Substitutions in a nanobody designed against an XkdF domain-containing protein

The target was the phage-like element PBSX protein XkdF domain-containing protein from Bacteroidota.

Target sequence: MKLPVIELKINELEDSYVSAISIVNSPATESDFLSFSQVQNFAVNDEKFELLGYAMQADKPIFRTSPSGNYYAVFSKDTIRKIAQVFAQKGLFNQTNIEHSAIPADSFVFQSYLVDVDKGINAPKGLPNLDGGWIVGVKVCNPEIWQEIKKGNIKGFSVEGVFGLFPTNQLSDGKSDIEDLDLQKAIKEFNAALEKVNKIKG

Starting nanobody sequence: EVQLVESGGGLVQPGRSLTLSCAASGFTVRNYPMGWYRQAPGKQRELVAAIAGRRSDAADSVKGRFTISRDNAKNSIYLQMNSLRPEDTALYYCAARDRARSTLYWGQGTQVTVSS

Here is the predicted structure of the unmutated complex.
Amino acid sequence: MKLPVIELKINELEDSYVSAISIVNSPATESDFLSFSQVQNFAVNDEKFELLGYAMQADKPIFRTSPSGNYYAVFSKDTIRKIAQVFAQKGLFNQTNIEHSAIPADSFVFQSYLVDVDKGINAPKGLPNLDGGWIVGVKVCNPEIWQEIKKGNIKGFSVEGVFGLFPTNQLSDGKSDIEDLDLQKAIKEFNAALEKVNKIKG
Amino acid sequence: EVQLVESGGGLVQPGRSLTLSCAASGFTVRNYPMGWYRQAPGKQRELVAAIAGRRSDAADSVKGRFTISRDNAKNSIYLQMNSLRPEDTALYYCAARDRARSTLYWGQGTQVTVSS
């Protein structure tokens, strides 16, 4: 079923910004594409209690419910860039919680960058390379929260903030161009593996 | 720990259909790019179809006839093969891409033979 697409933007003059990073079992995209298992596979460091993954992805439809109907929210690359800059400018790296609740995560952001493929600034190994996305690295200080992560109950990051809603004239079924780019990368990886297999005699 | 087990191969007549299954263990298929390969006798192995997230594609040689799909509840992927031809005779392999370890997991393969 296709739903209206609404672009979310920030307005620096209206206290519109991302105020916290939430550690959640159901990431904002509600997609298993950037599942916590990938974060656990390369970004989860049991010795260091560290998580690494996307806080936000550009142009990815995010399902939202409102009193006036359901829609897909999207953030543009330009909006995400502004969000990450304001987050750093305001010094919000200690602002973390669990499941968008008042429960602090006892965690902090110590890595923050935007994927910029043209400049060779890539996503961490094992994550899809999604241009314009916001990568954060989080240190978890609370062993009980770390145990929830190890049990697989915590699957990713989400953001909290105040955003302006700007309707587009577009409809979406929730699929994104980012998913198509990831498919194309996967096809290239599968074909590259064939070169090695086909050169080796049995 | 990772295993991929293909099933559903067999002997079929030209023009008929067949569904291959691949059951995965040791990882969640939802989280990994998955594919089907085939290798015909005397030929090089080739990619037949791939799926990543909710997007999928088939190779040009089988496009319109073969469809890859994923069932996350059963932790499995499938290859629906329609309008089978003798040229589709091959050993079919399920594969998963582990980007974190820069490696590819393969199944043992299931034989499909298309013959009258």

The structures and effects described here were predicted by a structural model and, although likely, remain unverified.

The first round introduced N31D and M34F into the binder's CDR1 and was flagged as a possible affinity gain over the starting design. N31 had made no steady contact, whereas D31 grazed target N129, and residue 34 only brushed target F190 before and after. The binder also shifted on the target, and its R55 stopped packing against target K175. These faint contacts did not explain the gain. Both substitutions were carried forward as the baseline.

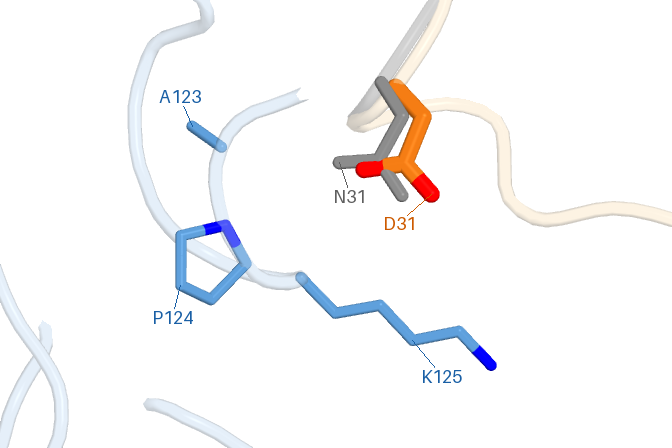
N31D near target A123, P124 and K125, with the old binder laid onto the new pose, the old side chain gray, the new one orange and target residues blue. Throughout, dashed lines are the polar contacts of just the one model drawn; only those that persist from model to model count as bonds in the text.

In round 2, the variant with R54K and R55N in CDR2 looked like a worse binder than the baseline in the prediction. Both arginines had formed salt bridges with target E179, and R55 had also paired with target D180 and rested against L183. The variant could not be placed reliably and was dropped. Weaker charge pairing may have mattered in this pose, but neither substitution could be blamed alone.

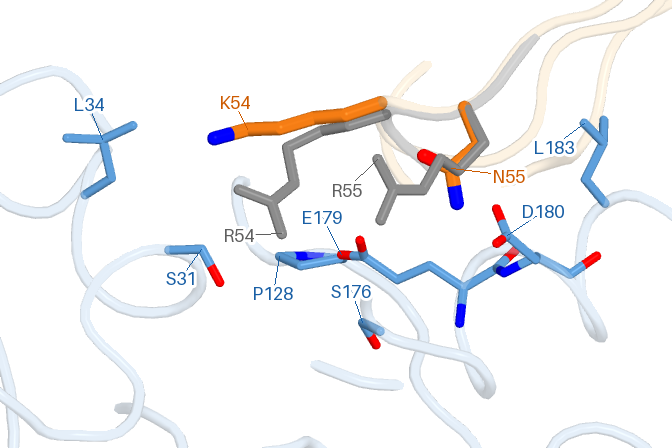
R54K and R55N laid onto the earlier pose, near target E179, D180 and L183.

Making F34I and R54K in round 3 lowered predicted binding, and the baseline was retained. F34 had only skimmed target F190, while R54 had held a salt bridge to target E179. Lysine keeps the charge with a shorter reach, which perhaps suited this arrangement less well, although no dependable pose was available to confirm it.

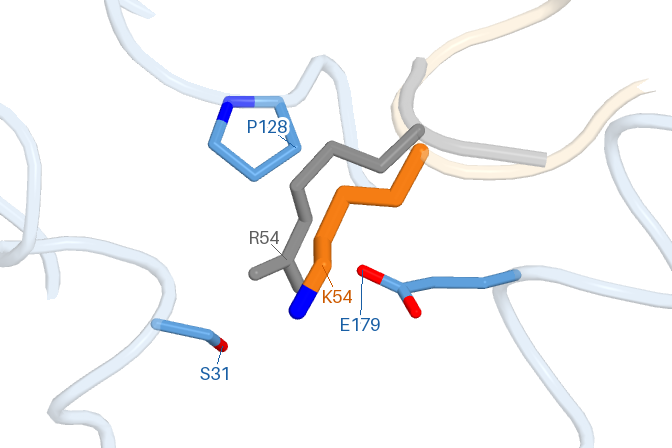
R54K laid onto the earlier pose, with target S31, P128 and E179.

After D31Y and I51F in round 4, the binder was expected to bind more loosely, and neither was kept. D31 had lain at the edge of target N129, and I51, in CDR2, at the edge of target L183. Two aromatic rings may have been hard to accommodate, but the variant's placement was uncertain and such marginal contacts offered little explanation.

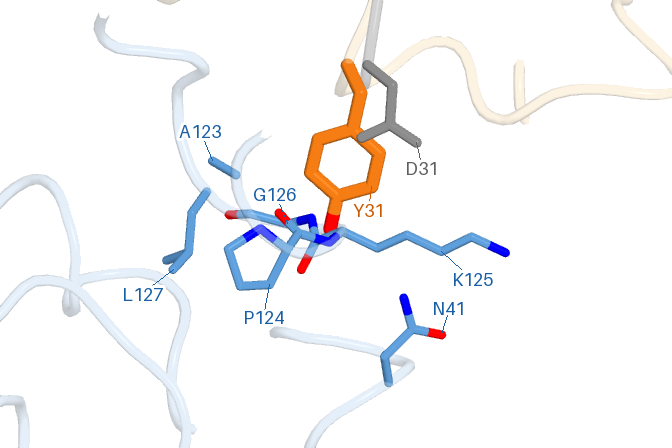
D31Y laid onto the earlier pose, beside target residues A123 to L127.

In a word, the prediction for P33D and I51V in round 5 was worse. P33, in CDR1, had packed against target A186 and F190, while I51 had hardly reached target L183. The variant found no convincing pose and was set aside. A charged aspartate plausibly suited that nonpolar helix face poorly, though its effect was not separated from that of the valine.

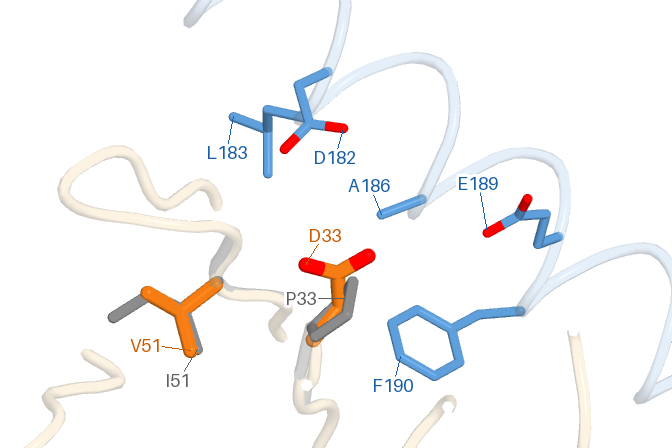
P33D and I51V laid onto the earlier pose, near target L183, A186 and F190.

With R55G and R97Y in round 6, the binder was predicted to bind less strongly, so the baseline stood. R55 had paired with target E179 and D180, and R97, in CDR3, had lain against target F190 while forming a salt bridge with E189. The new contacts were unresolved, but removing two positive charges facing acidic residues was a reasonable explanation.

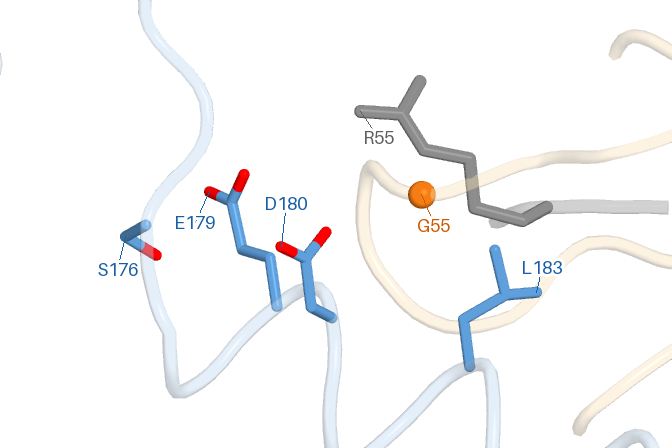
R55G with target S176, E179, D180 and L183.

Round 7 combined R30I and R55Q and was flagged as a possible affinity loss. R30, in CDR1, had packed against target K125, and R55 had bridged to target E179 and D180. Isoleucine is shorter than arginine, and glutamine cannot form salt bridges, but without a trustworthy pose the cause remained open. The pair was discarded.

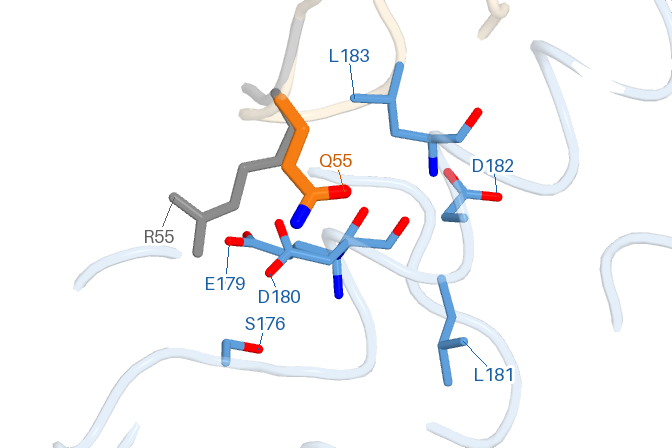
R55Q laid onto the earlier pose, beside target residues E179 to L183.

The P33S and R99K variant of round 8 appeared, as modelled, to be a poorer binder than the baseline and was not kept. R99, in CDR3, had formed salt bridges with target D182 and E189 and packed against V117 and the like-charged K185. Lysine may have spanned the two acids less well, and serine offered less nonpolar surface than proline to target A186 and F190. The variant's own pose was doubtful.

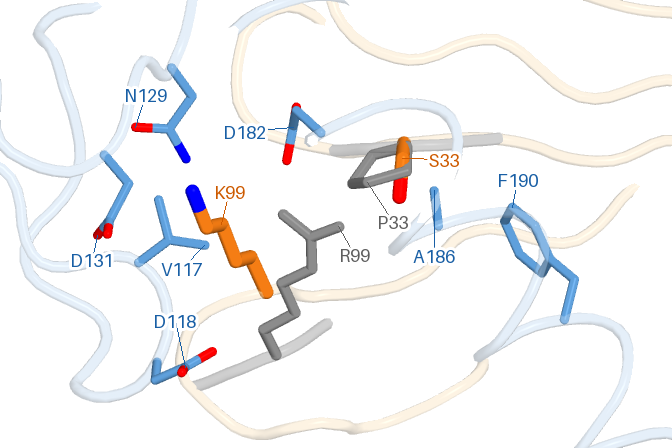
P33S and R99K laid onto the earlier pose, near target V117, D182, A186 and F190.

Introducing R30S and A52V in round 9 reduced computed binding, leaving the baseline unchanged. A52, in CDR2, had sat against target D182 and L183, where a branched valine might have been crowded. Serine may also have fallen short of target K125, which R30 had reached. No firm pose emerged to distinguish these possibilities.

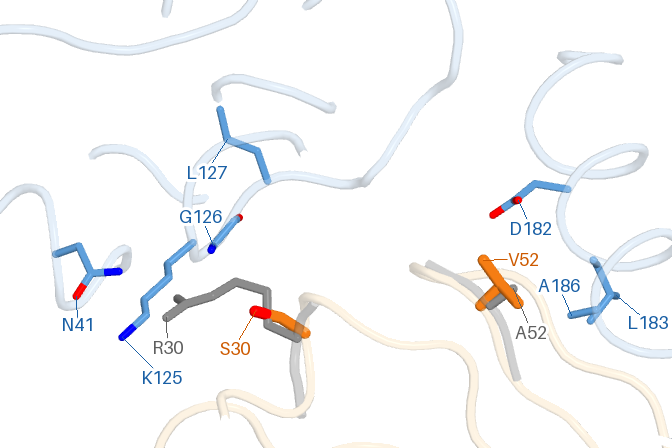
R30S and A52V laid onto the earlier pose, near target K125, D182 and L183.

After G35P and I51Y in round 10, the binder was expected to bind far more loosely. G35, at the end of CDR1, had only grazed target F190, as I51 had target L183, so lost contacts hardly accounted for so large a drop. Proline restricts the backbone and tyrosine adds bulk, and either might have disturbed the nanobody's own fold. The variant lacked a credible pose and was dropped.

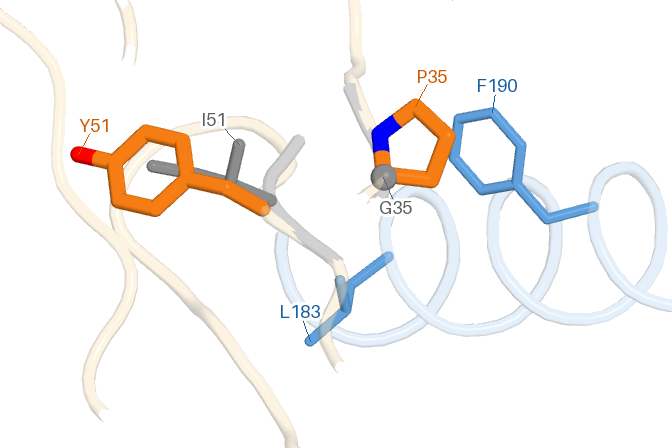
G35P and I51Y laid onto the earlier pose, with target L183 and F190.

For R55K and D57S in round 11, the computed verdict was simply worse. Lysine preserved the charge that R55 had presented to target E179 and D180, but not its geometry, while D57, also in CDR2, had only brushed target L183 and I187. With the variant's placement unsettled, the contacts singled out neither substitution, and the baseline remained.

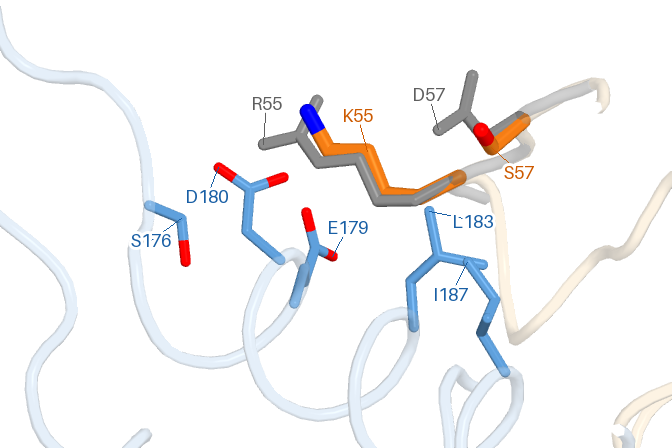
R55K and D57S laid onto the earlier pose, near target E179, D180, L183 and I187.

Carrying D57Y and R99K in round 12, the binder was predicted to hold the target less strongly. D57 had scarcely met the target, whereas R99 had paired with target D182 and E189. The variant had no reliable pose and was rejected. A second loss involving R99K suggested that charge alone was insufficient there, although the bulky tyrosine could also have contributed.

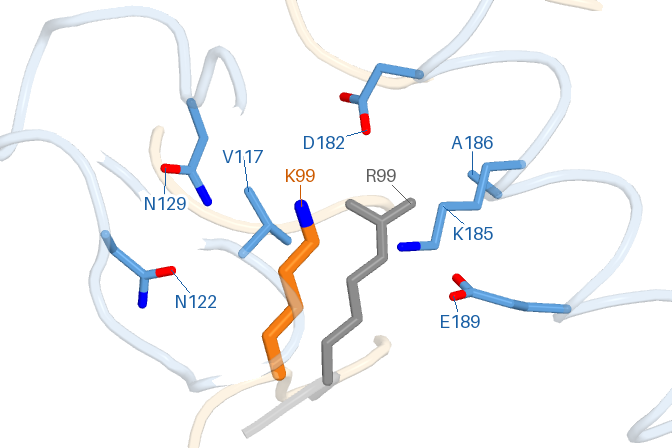
R99K laid onto the earlier pose, near target D182, K185 and E189.

Round 13 paired R97K with R99Y and registered as a possible loss of affinity. Both CDR3 arginines had formed salt bridges with target E189. A shorter cation and an uncharged ring probably could not reproduce that shared grip, though the new contacts could not be established. Neither substitution was retained.

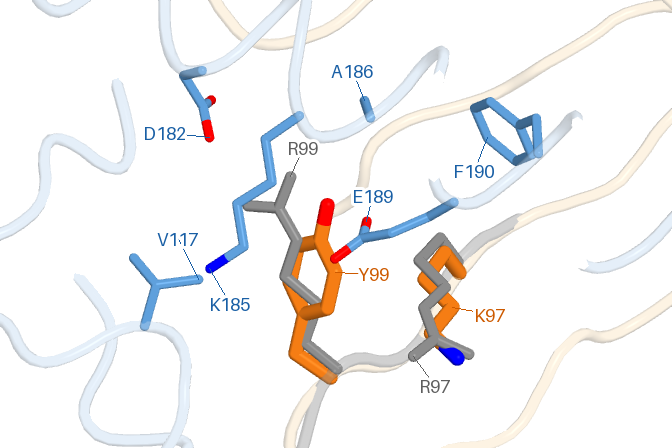
R97K and R99Y laid onto the earlier pose, near target D182, E189 and F190.

In round 14, the R55S and R97T variant looked weaker than the baseline in the model and was set aside. Small hydroxyl-bearing side chains replaced arginines that had paired with target E179, D180 and E189 and packed against L183 and F190. The pose became uncertain, and as in round 6, the combined loss of charge and reach was a plausible cause.

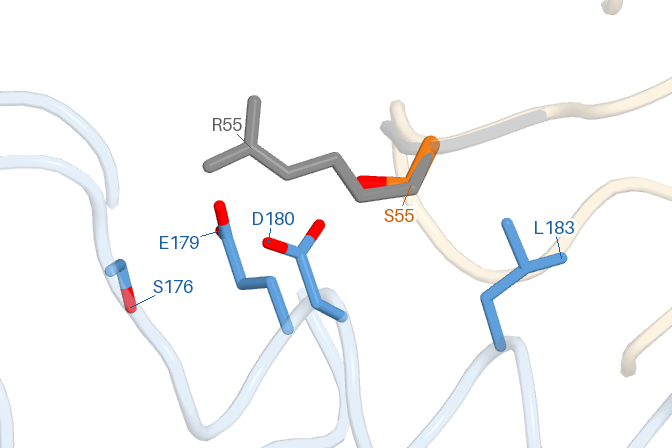
R55S laid onto the earlier pose, with target S176, E179, D180 and L183.

Making R99D and A100L in CDR3 in round 15 brought predicted binding down, and the baseline again stood. A100 had only just reached target G120. Aspartate at position 99 put a negative charge where arginine had paired with target D182 and E189, so repulsion was a likely contributor, although no secure pose showed it.

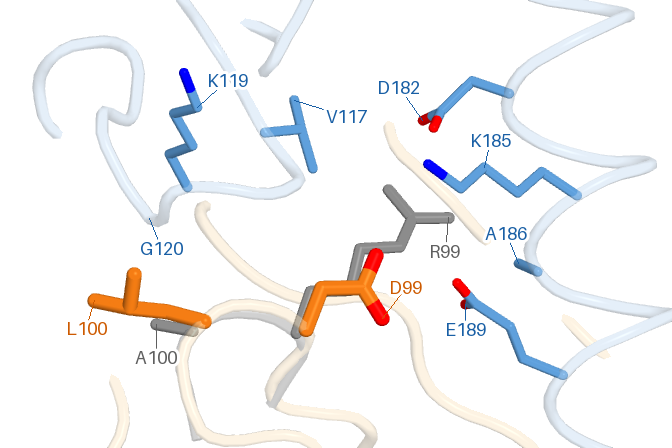
R99D and A100L laid onto the earlier pose, near target G120, D182 and E189.

After R30K and R55N in round 16, the binder was expected to bind far more tightly. The pose shifted, and K30 grazed target L181 where R30 had packed against target K125. N55 gave up the salt bridges to target E179 and D180, stayed against L183, and gained packing with L130 and a hydrogen bond to the D131 backbone, an interaction well suited to a short neutral amide. Binder R54 now lay against target D118 and D131 and formed a salt bridge with D118. Because R55N had been part of a losing pair in round 2, the gain seemed to belong to this combination and its new pose. Both substitutions entered the baseline.

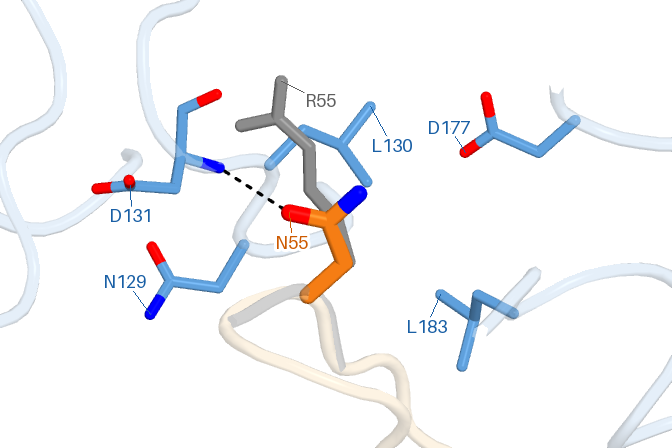
R55N near target L130, D131 and L183, with the old binder laid onto the new pose.

Summed up in a word, the prediction for F34I and R54K in round 17 was better. I34, like F34, only brushed target F190. K54 kept the salt bridge to target D118 and the packing against D131, and although it no longer packed against D118, it avoided the close approach that R54 had made to the positively charged target K77. Relief of that repulsion may have helped. The same pair had lost in round 3, when residue 54 faced target E179, so its value apparently depended on the surroundings. Both substitutions were carried forward.

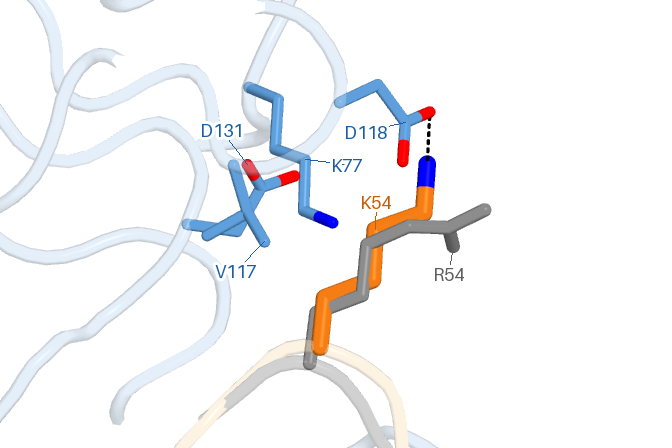
R54K with target K77, V117, D118 and D131.

With D31N and N55R in round 18, which restored two starting residues, the binder was predicted to bind far less strongly. D31 had only skimmed target L181, but N55 had nestled against target L130 and L183 and hydrogen-bonded to the D131 backbone. Arginine, though accommodated in the earlier pose, may have been too long for this site. The variant could not be positioned with confidence, a contribution from D31N was not excluded, and the baseline was kept.

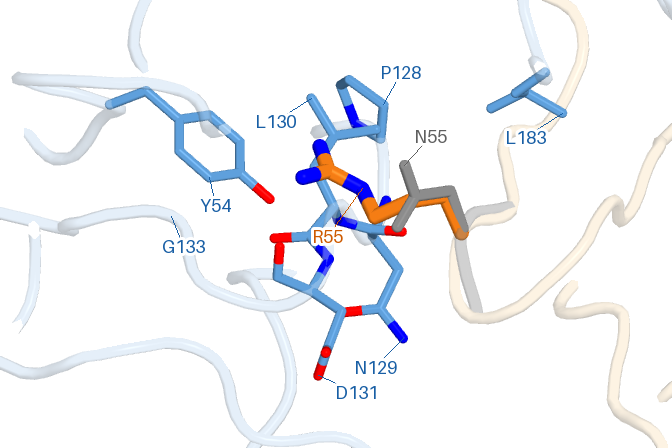
N55R laid onto the earlier pose, near target L130, D131 and L183.

The best design overall came from round 17. It carried R30K, N31D, M34I, R54K and R55N relative to the start, was predicted to bind far better, and had a confidently modelled interface.

Final nanobody sequence: EVQLVESGGGLVQPGRSLTLSCAASGFTVKDYPIGWYRQAPGKQRELVAAIAGKNSDAADSVKGRFTISRDNAKNSIYLQMNSLRPEDTALYYCAARDRARSTLYWGQGTQVTVSS

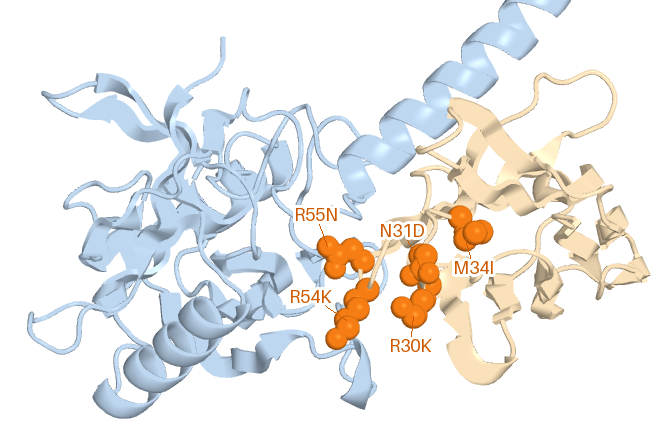
The whole final complex, with the target pale blue, the binder pale orange and the side chains that differ from the start as orange spheres.

Taken together, the predictions favored a binder that surrounded target F190 with nonpolar surface, supplied by P33, Y37, L47, A50 and L104, with further packing from R97. Binder Y37 also hydrogen-bonded to the F190 backbone and joined R45 against target L194, although these framework positions were never varied. Arginines were preferred at binder positions 97 and 99, where both paired with target E189, and every variant that replaced either fared worse, even with lysine.

In CDR2, the final pose favored a small A52 against target L181 and L183, a lysine at 54 facing target D118, and an asparagine at 55 reaching the target D131 backbone. The last two preferences depended on the rest of the binder. Since substitutions always came in pairs, the cautions were tentative, but the predictions argued against polar residues at binder position 33, proline at 35, added bulk at 51 or 52, and any loss of the arginines at 97 and 99.